Notebook on a nanobody against a bacterial DUF4911 domain-containing protein

The site in this work set a mixed chemical problem. Two helices on the target offered a greasy strip for apolar side chains to cover, but polar and charged residues bordered it closely. A binder had to fill the strip without burying charge badly, and it had to satisfy the polar edge. The target was a DUF4911 domain-containing protein from Bacteria, and the sequence used may be only one domain of it. The binder was a nanobody. All structures and all effects on binding described here came from computer prediction; none was measured at the bench.

Target sequence: MNPPTEIVLRTFKIEPKEIVFIKAILESYEGMVVMRTLEVGQPIIELLIAHDFSETIARVLEDLKKQVVLEEVPRPENAPSWP

Starting nanobody sequence: QVQLQQSGGGLVQAGGSLRLSCAASGRTSSIFAVGWFRQAPGKEREFVGGILWIGGLTTYADSVRGRFTISRDDAKATVYLQMNSLKPEDTAVYYCATARVPSARFTAEEADIWGQGTQVTVSS

Computed backbone of the complex, before any changes:
Amino acid sequence: MNPPTEIVLRTFKIEPKEIVFIKAILESYEGMVVMRTLEVGQPIIELLIAHDFSETIARVLEDLKKQVVLEEVPRPENAPSWP
Amino acid sequence: QVQLQQSGGGLVQAGGSLRLSCAASGRTSSIFAVGWFRQAPGKEREFVGGILWIGGLTTYADSVRGRFTISRDDAKATVYLQMNSLKPEDTAVYYCATARVPSARFTAEEADIWGQGTQVTVSS
Repeated sequence: MNPPTEIVLRTFKIEPKEIVFIKAILESYEGMVVMRTLEVGQPIIELLIAHDFSETIARVLEDLKKQVVLEEVPRPENAPSWP
Repeated sequence: QVQLQQSGGGLVQAGGSLRLSCAASGRTSSIFAVGWFRQAPGKEREFVGGILWIGGLTTYADSVRGRFTISRDDAKATVYLQMNSLKPEDTAVYYCATARVPSARFTAEEADIWGQGTQVTVSS
């Protein structure tokens, strides 16, 4: 029986044109982070990050910020639960 | 577009080390990953290892894990393959390639742009 996995939630505002690129990059880190889109018009994305990979994903986000706008924002109050 | 220029091959005795370089130029911001492949005489081209451009995640073929290390210098847009504890069976032409897929591990068919190749020869 494995211990429960702790998670960290982070929310970002991005440029619409970068959604596909950012998703493709984050899919390479499957098992460490999952992305979903919360608001299409702005868009706002939310990352579910496994706690044990927090430093790895922080490096990914740092590298991403060198190429795209990635502005961390507060989690919307009405954000849906993760499944 | 992206071009890949390789350097660093040569002849080395078993147990020795070599470092290969793969310098990217052009639209390097569009690179998902760079992989290393090798082809020994009479054999198919095989994956050696790869690195994601963003985040730097690496993966390796089992035959080289623990002996080879992939790194990158983002400022120079260059990927390195450090090969330690070399064996005669590592003798091959080594190629770097960009990936068409967002994965550090990819097949030769999933490669987009290839470097020109460099010979590595390991004598016993």

Both chains were numbered sequentially from the first residue shown, so the nanobody numbers do not follow an antibody scheme. On the target, Phe21, Ala24, Ile25, Tyr29, Val60 and Leu64 made up most of the apolar strip. Ser28, Arg59, Asp63, Lys66 and Gln67 supplied the polar surroundings.

The starting nanobody met this surface mainly with its second binding loop. Its Ile54 sat among target Phe21, Ile25, Val60 and Leu64, while Leu52 and Leu57 lay against target Tyr29. The backbones of Ile54 and Gly56 hydrogen-bonded to Tyr29, and that of Gly55 to Asp63. From the third loop, Pro102 covered target Ala24 and made a backbone hydrogen bond to Ser28. This was the current lead when the work began.

The first variant put arginine in place of Ser103, in the nanobody's third loop. The serine had only grazed target Ser28. As for this swap, the binder ended up binding better in the prediction, and the variant became the current lead. Arg103 still made only light contact with Ser28, while the binder's Leu52 and Pro102 both now reached target Ile25. The direct contact did not explain the gain; a long, positively charged side chain may simply have suited this polar edge better than a short one.

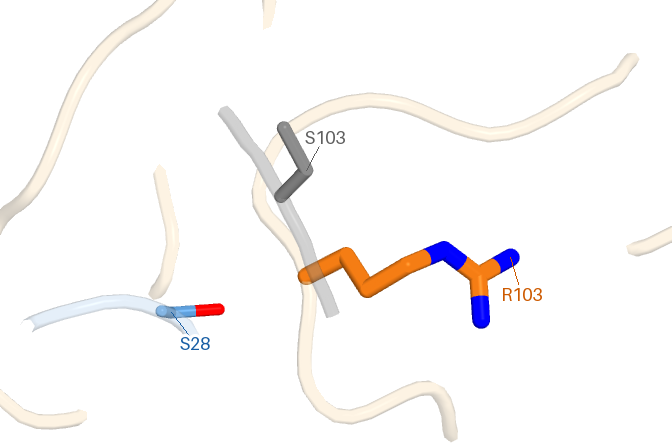
Close-up of arginine in place of Ser103 near target Ser28, with the old side chain in gray, the new one in orange and the target's residues in blue. The close-ups each come from a single predicted structure, whose polar contacts are dashed; only those that persist from model to model count as bonds in the text.

Next came valine in place of Ala104, beside the new arginine. The alanine had made no lasting contact with the target. Introduced into the current lead, the swap produced a predicted loss in binding, so the lead stayed as it was. Val104 made no lasting contact either. Elsewhere, the nanobody's Phe32 moved from target Phe21 to Ala24 and Ile25, Leu52 lost Ile25, and the backbone bond from Ser29 to Gln67 disappeared. Binder Asp74 gained a salt bridge to target Lys66, which evidently did not compensate. The added bulk may have shifted the loop indirectly.

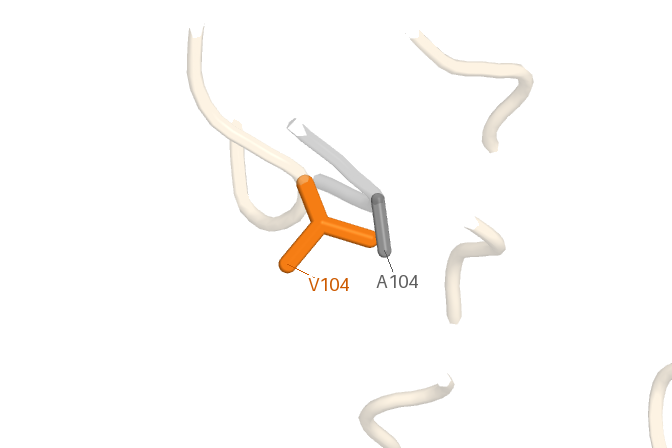
Close-up of valine in place of Ala104, with no target residue near enough to be drawn.

Attention moved to the second loop, with isoleucine in place of Leu57. The leucine had lain against target Ser28 and Tyr29, and its backbone had hydrogen-bonded to Tyr29. With isoleucine in place, binding was presumably maintained, at about the level of the lead, which was kept. Ile57 held both the Tyr29 contact and the backbone bond but gave up Ser28. The likely reason for so little change was that one apolar side chain had replaced another of the same size.

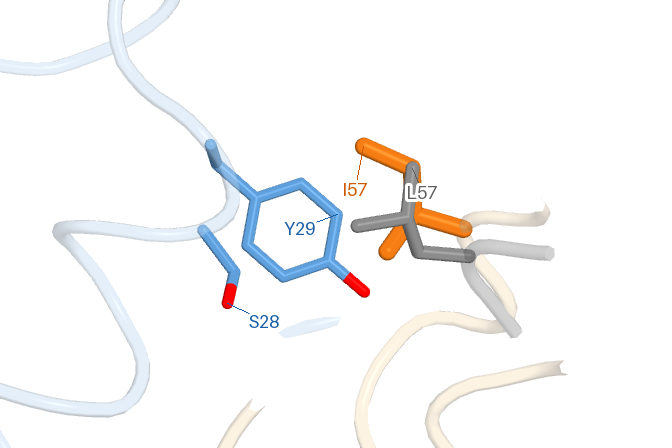
Close-up of isoleucine in place of Leu57, with target Ser28 and Tyr29.

The same position was then given glutamine in place of Leu57, starting again from the leucine with its Ser28 and Tyr29 contacts. The swap appeared strongly detrimental to predicted binding, and the lead did not change. Gln57 still touched Tyr29, but its backbone bond to that residue was gone, as was the Ser28 contact. Leu52 and Pro102 also lost target Ile25, and Ile54 lost Val60. Asp74 again paired with target Lys66, without rescuing the result. A polar amide was probably a poor replacement for an apolar side chain against Tyr29.

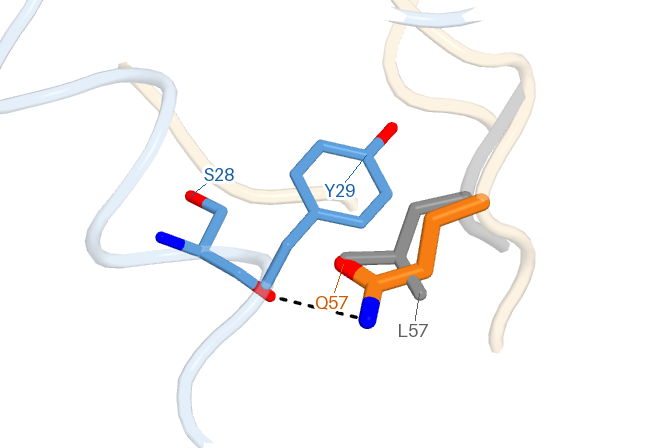
Close-up of glutamine in place of Leu57, with target Ser28 and Tyr29.

Another variant carried aspartate in place of Val101, next to Pro102 in the third loop. The valine had no lasting contact with the target. Bottom line on this swap: poorer predicted binding, and the lead was retained. Asp101 did not touch the target either, but contacts were lost at a distance: the Ser29 backbone bond to Gln67, Leu52 on Ile25, and Ile54 on Gln67. Replacing an apolar residue with a charged one may have disturbed the loop from within, though the contacts alone could not show that.

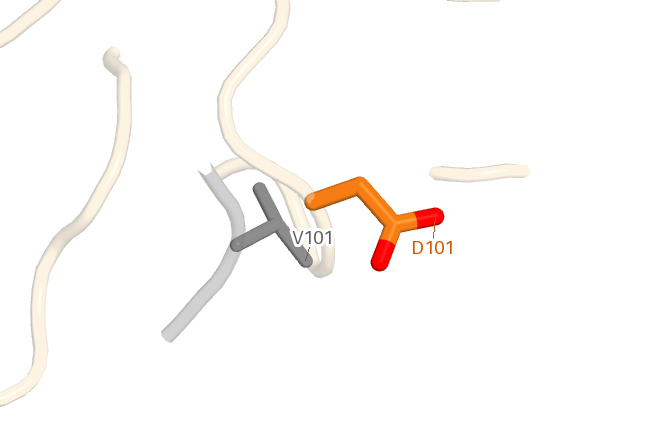
Close-up of aspartate in place of Val101, with no target residue near enough to be drawn.

Three swaps were then made together: methionine in place of Phe32, tryptophan in place of Leu52, and tyrosine in place of Trp53. Phe32 had covered target Phe21 and Gln67, Leu52 had covered Ile25 and Tyr29, and Trp53 had only brushed Asp63. As for the combination, the binder ended up binding much worse by prediction, and none of the three was carried forward. The model could not place this complex reliably, so no new contacts can be described. The much larger side chain at position 52 may have been hard to fit, but the blame could not be divided among the swaps.

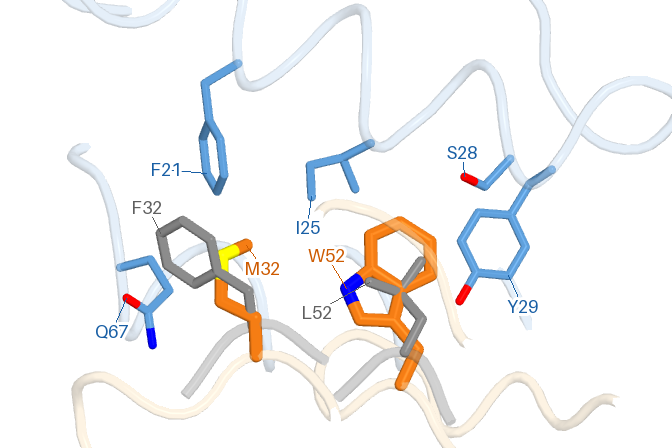
Close-up of tryptophan in place of Leu52 and methionine in place of Phe32, with target Phe21, Ile25, Ser28, Tyr29 and Gln67.

Another triple variant had arginine in place of Ser29, alanine in place of Ser30 and arginine in place of Gly55. In the lead, the backbone of Ser29 hydrogen-bonded to target Gln67, Ser30 lightly touched the same residue, and the backbone of Gly55 bonded to Asp63. Introduced into the current lead, the trio produced a large predicted loss in binding and was dropped. Again the complex had no reliable placement. A bulky side chain where glycine had none may have crowded the close approach to the helix, but this variant could not separate that from the other two swaps.

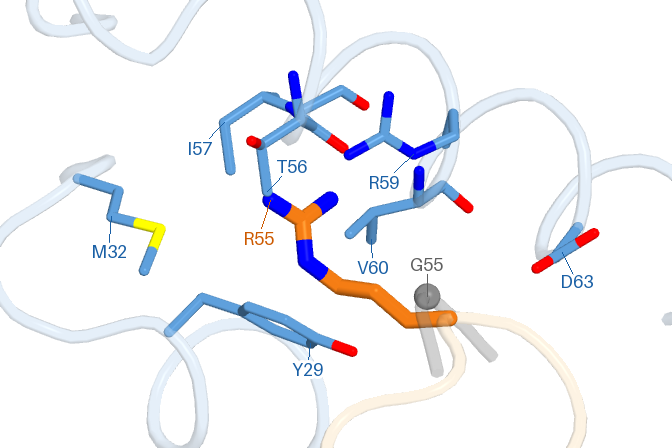
Close-up of arginine in place of Gly55, laid onto the earlier design's pose, with target residues including Tyr29, Arg59, Val60 and Asp63.

Position 52 was tested alone with phenylalanine in place of Leu52, the residue that had rested on target Ile25 and Tyr29. With this swap applied, binding was presumably reduced, and the leucine stayed. Phe52 kept Tyr29 and reached Ser28, but it lost Ile25. Around it, Phe32 traded target Phe21 for Ala24 and Ile25, Ile54 let go of Gln67, and the Ser29 backbone bond vanished. The salt bridge from Asp74 to Lys66 appeared once more. The larger aromatic ring was probably too big to settle where leucine had.

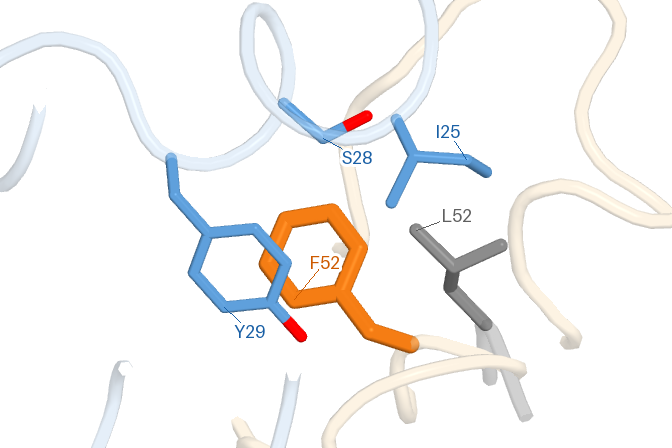
Close-up of phenylalanine in place of Leu52, with target Ile25, Ser28 and Tyr29.

The neighboring residue was changed next, with leucine in place of Trp53. The tryptophan had made only slight contact with target Asp63. The swap appeared beneficial to predicted binding, and the variant became the current lead, now carrying both Arg103 and Leu53. The contacts did not explain the gain: Leu53 touched Asp63 as lightly as before, while Ile54 lost Val60 and Pro102 lost its backbone bond to Ser28. Possibly a smaller side chain that was still apolar fitted this margin more comfortably.

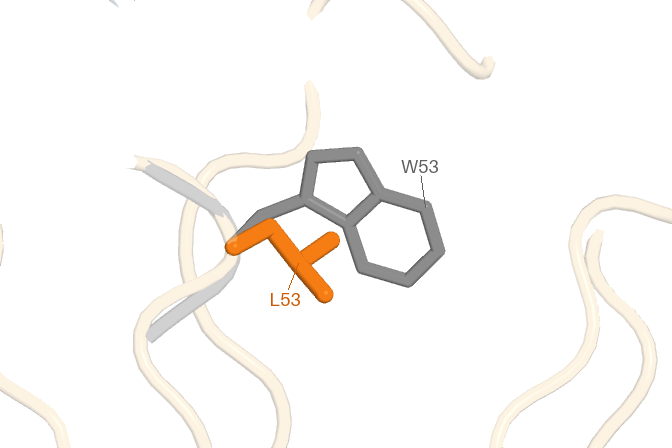
Close-up of leucine in place of Trp53, with no target residue near enough to be drawn.

A further combination set threonine in place of Ser29, methionine in place of Ile31 and alanine in place of Leu53. The backbone of Ser29 had bonded to target Gln67, Ile31 had just reached that residue, and Leu53 had grazed Asp63. Bottom line on the three together: poorer predicted binding, with the lead unchanged. Thr29 kept only a faint touch on Gln67, Met31 made no lasting contact, and Ala53 still skimmed Asp63. Pro102 regained its backbone bond to Ser28, which was not enough. The lost hydrogen bond may have contributed, but no single swap could be held responsible.

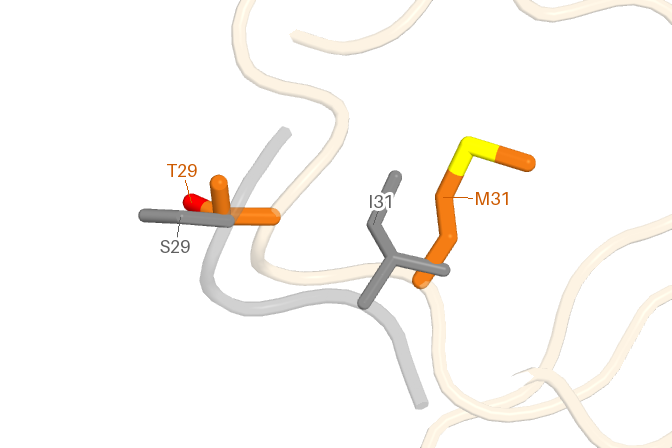
Close-up of threonine in place of Ser29 and methionine in place of Ile31, with no target residue near enough to be drawn.

Lysine in place of Leu53 then tested a charge at the same spot, where leucine had only grazed target Asp63. As for this swap, the binder ended up binding much worse in the prediction, and Leu53 remained. Lys53 lightly touched both Asp63 and Gln67. The Ser29 backbone bond to Gln67 was lost, and binder Arg72 no longer sat close to the like-charged Arg59 of the target. Being near an acidic residue evidently did not make the lysine welcome; the loss of apolar character may have mattered more, although the light contacts hardly accounted for so large a drop.

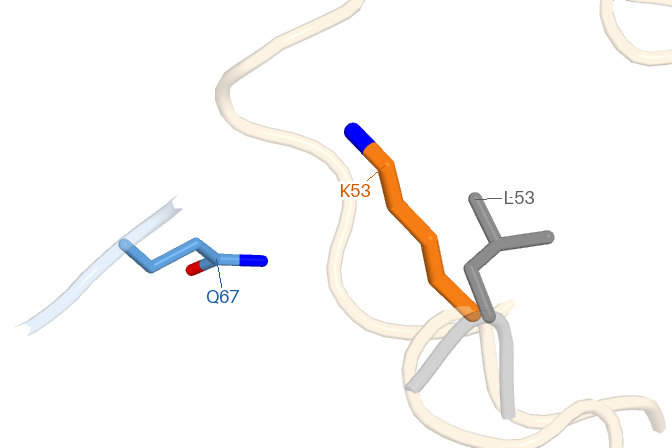
Close-up of lysine in place of Leu53, with target Gln67.

The next variant placed arginine in place of Ile54. This isoleucine was the center of the second loop's contact, lying against target Phe21, Ile25, Asp63 and Leu64, with a backbone hydrogen bond to Tyr29. Introduced into the current lead, the swap produced a large predicted loss in binding, and it was not kept. No dependable placement of the complex was obtained, so the fate of each contact was unknown. The likeliest reason was the cost of pushing a charged side chain into a largely apolar patch.

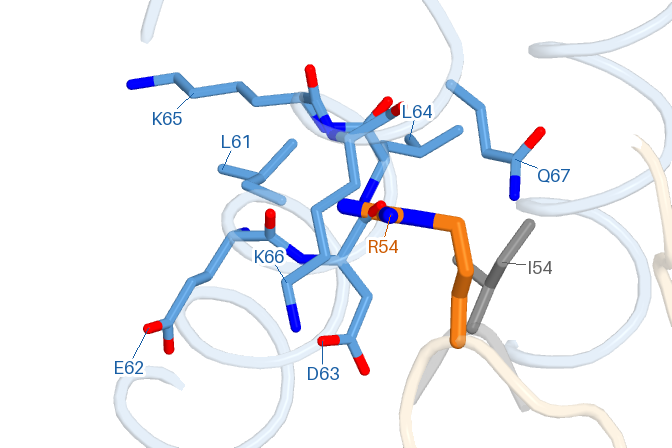
Close-up of arginine in place of Ile54, laid onto the earlier design's pose, with target residues including Asp63, Leu64, Lys66 and Gln67.

Phenylalanine in place of Ala99 came next, at the base of the third loop, where alanine had no lasting contact with the target. With this swap applied, binding was presumably reduced, and the lead held. Phe99 did not reach the target either. Arg103 of the binder gained a salt bridge to target Glu27, but Leu52 lost Ile25, Ile54 lost Phe21, and the Ser29 backbone bond to Gln67 broke. The large ring may have pushed the loop out of its earlier position, at the expense of the apolar contacts.

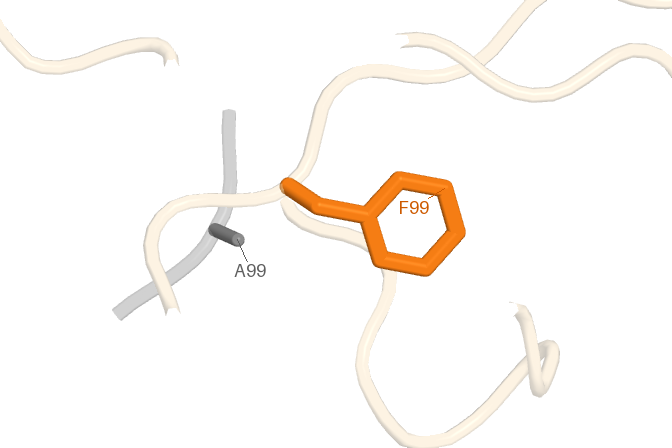
Close-up of phenylalanine in place of Ala99, with no target residue near enough to be drawn.

Isoleucine in place of Leu52 offered a subtler test, since the leucine lay against target Ile25 and Tyr29 and the two side chains are equal in size. The swap appeared detrimental to predicted binding, and leucine was kept. Ile52 made only loose contact with Ser28 and Tyr29 and missed Ile25. Pro102 recovered its backbone bond to Ser28, and Arg72 moved away from target Arg59, yet neither change made up the difference. With size and polarity matched, the branching of the side chain was the probable culprit.

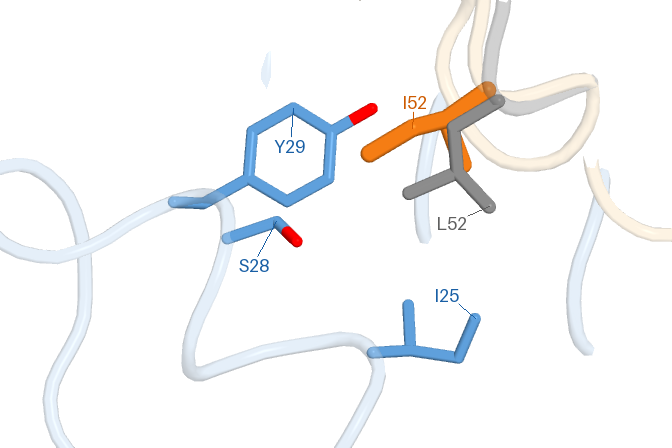
Close-up of isoleucine in place of Leu52, with target Ile25, Ser28 and Tyr29.

The third loop was revisited with leucine in place of Arg103, which had lightly touched target Ser28. Bottom line on this swap: far poorer predicted binding, and the arginine stayed. Leu103 made no lasting contact. Ile54 regained target Val60, but Pro102 lost Ile25. An apolar side chain probably gained little at this polar edge, where arginine's charge may have helped even without a firm contact.

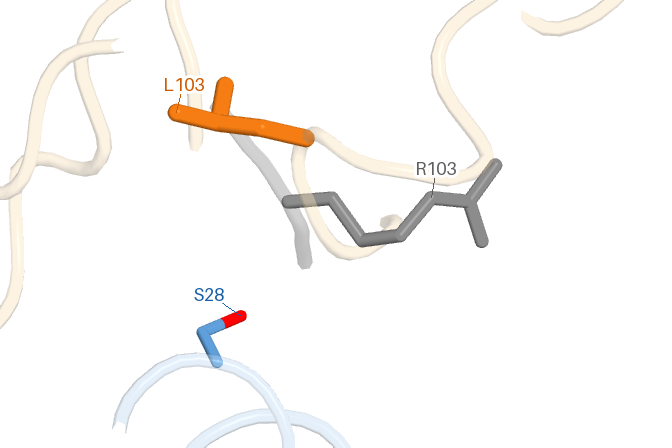
Close-up of leucine in place of Arg103, with target Ser28.

Another three-part variant combined arginine in place of Ser29, leucine in place of Phe32 and glycine in place of Arg100. The backbone of Ser29 had bonded to target Gln67, Phe32 had covered Phe21, and Arg100 had no lasting contact. As for the trio, the binder ended up binding better by prediction, and all three swaps entered the current lead. Arg29 only skimmed Gln67, Leu32 still covered Phe21, and Gly100 touched nothing on the target. Backbone bonds appeared from Gly56 to Tyr29 and from Pro102 to Ser28, while Leu52 lost Ile25. The new hydrogen bonds may have helped, but the gain belonged to the set and not to any one swap.

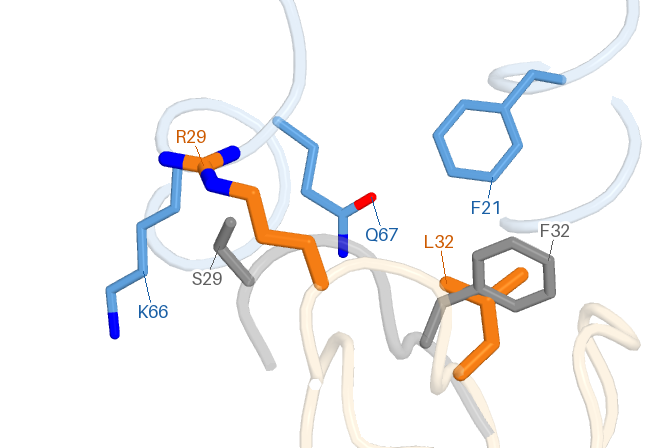
Close-up of leucine in place of Phe32 and arginine in place of Ser29, with target Phe21, Lys66 and Gln67.

Glycine in place of Leu52, tyrosine in place of Leu57 and threonine in place of Pro102 were then tried together. Leu52 had lain on target Tyr29. Leu57 had covered Ser28 and Tyr29 and held a backbone bond to Tyr29, and Pro102 had covered Ala24 and Ile25 with a backbone bond to Ser28. Introduced into the current lead, the three swaps produced a large predicted loss in binding, and all were discarded. The model gave no trustworthy placement. Removing apolar surface at positions 52 and 102 was a plausible cause, though the separate contributions stayed unknown.

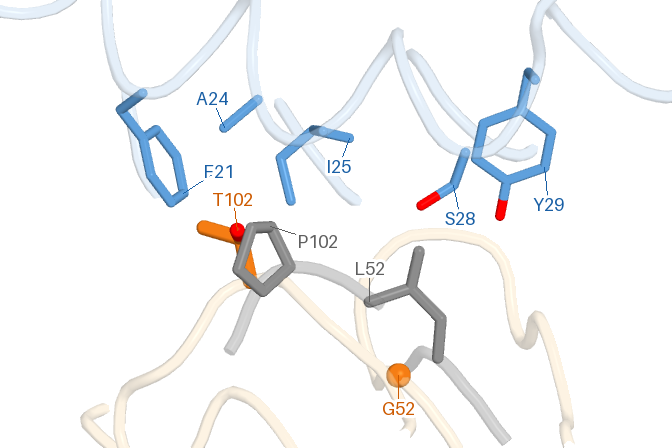
Close-up of threonine in place of Pro102 and glycine in place of Leu52, with target Phe21, Ala24, Ile25, Ser28 and Tyr29.

Tyrosine in place of Gly55 tested the glycine on its own. The backbone of Gly55 had hydrogen-bonded to target Asp63. With this swap applied, binding was presumably greatly reduced, and the glycine was kept. No reliable placement emerged, so the new contacts could not be read. The simplest inference was that a large side chain did not fit where the loop backbone came so close to the target.

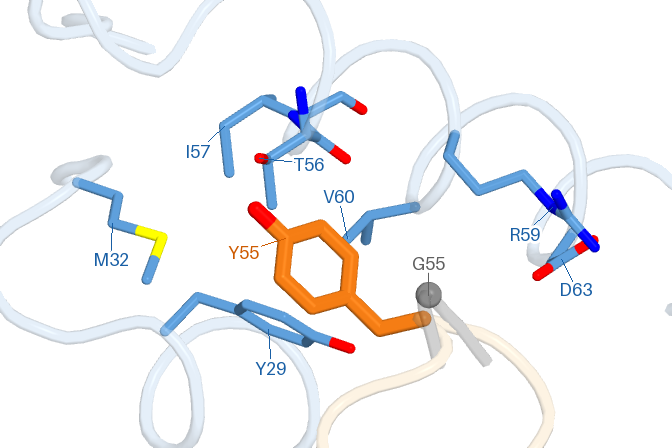
Close-up of tyrosine in place of Gly55, laid onto the earlier design's pose, with target residues including Tyr29, Arg59, Val60 and Asp63.

The work ended there, and the overall best was the lead that carried Arg29, Leu32, Leu53, Gly100 and Arg103. It was predicted to bind far better than the starting nanobody, and its modelled interface was a confident one.

Final nanobody sequence: QVQLQQSGGGLVQAGGSLRLSCAASGRTRSILAVGWFRQAPGKEREFVGGILLIGGLTTYADSVRGRFTISRDDAKATVYLQMNSLKPEDTAVYYCATAGVPRARFTAEEADIWGQGTQVTVSS

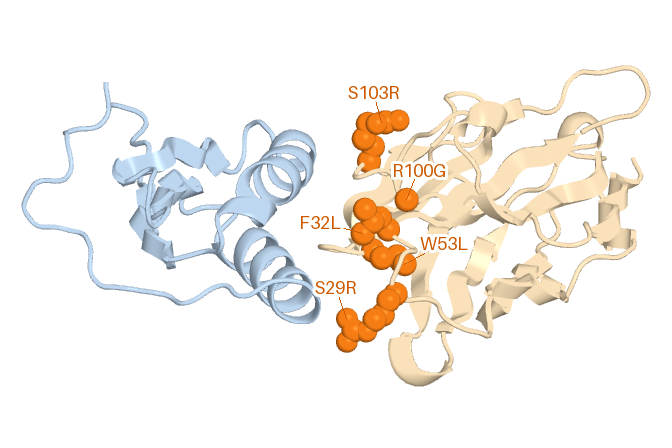
The whole final complex, with the target in pale blue, the binder in pale orange and the side chains that differ from the start as orange spheres.

Taken together, the predictions favored a binder that covered the target's apolar strip with well-shaped aliphatic side chains and let its backbone meet the polar edge. Ile54 was the anchor, lying against target Phe21, Ile25, Asp63 and Leu64, and arginine there was predicted to be very costly. Position 52 favored leucine: phenylalanine and isoleucine each did worse alone, while tryptophan and glycine failed only in company. Position 57 accepted leucine or isoleucine but not glutamine; tyrosine was never isolated. Gly55 was best left without a side chain, so that its backbone could bond to Asp63. Pro102 covered Ala24 and Ile25 and bonded to Ser28 through its backbone, though its replacement was tested only in a group.

Around this core, leucine was favored over tryptophan and lysine at position 53, and arginine over serine and leucine at position 103. Leucine at position 32 kept the contact with Phe21, but its benefit, like that of Arg29 and Gly100, could not be separated from the set. The predictions also advised against added bulk at Ala99 and Ala104 and against a negative charge at Val101, even though none of these touched the target. A new salt bridge at the rim was no sign of success by itself, since several variants gained one and were still predicted to bind worse.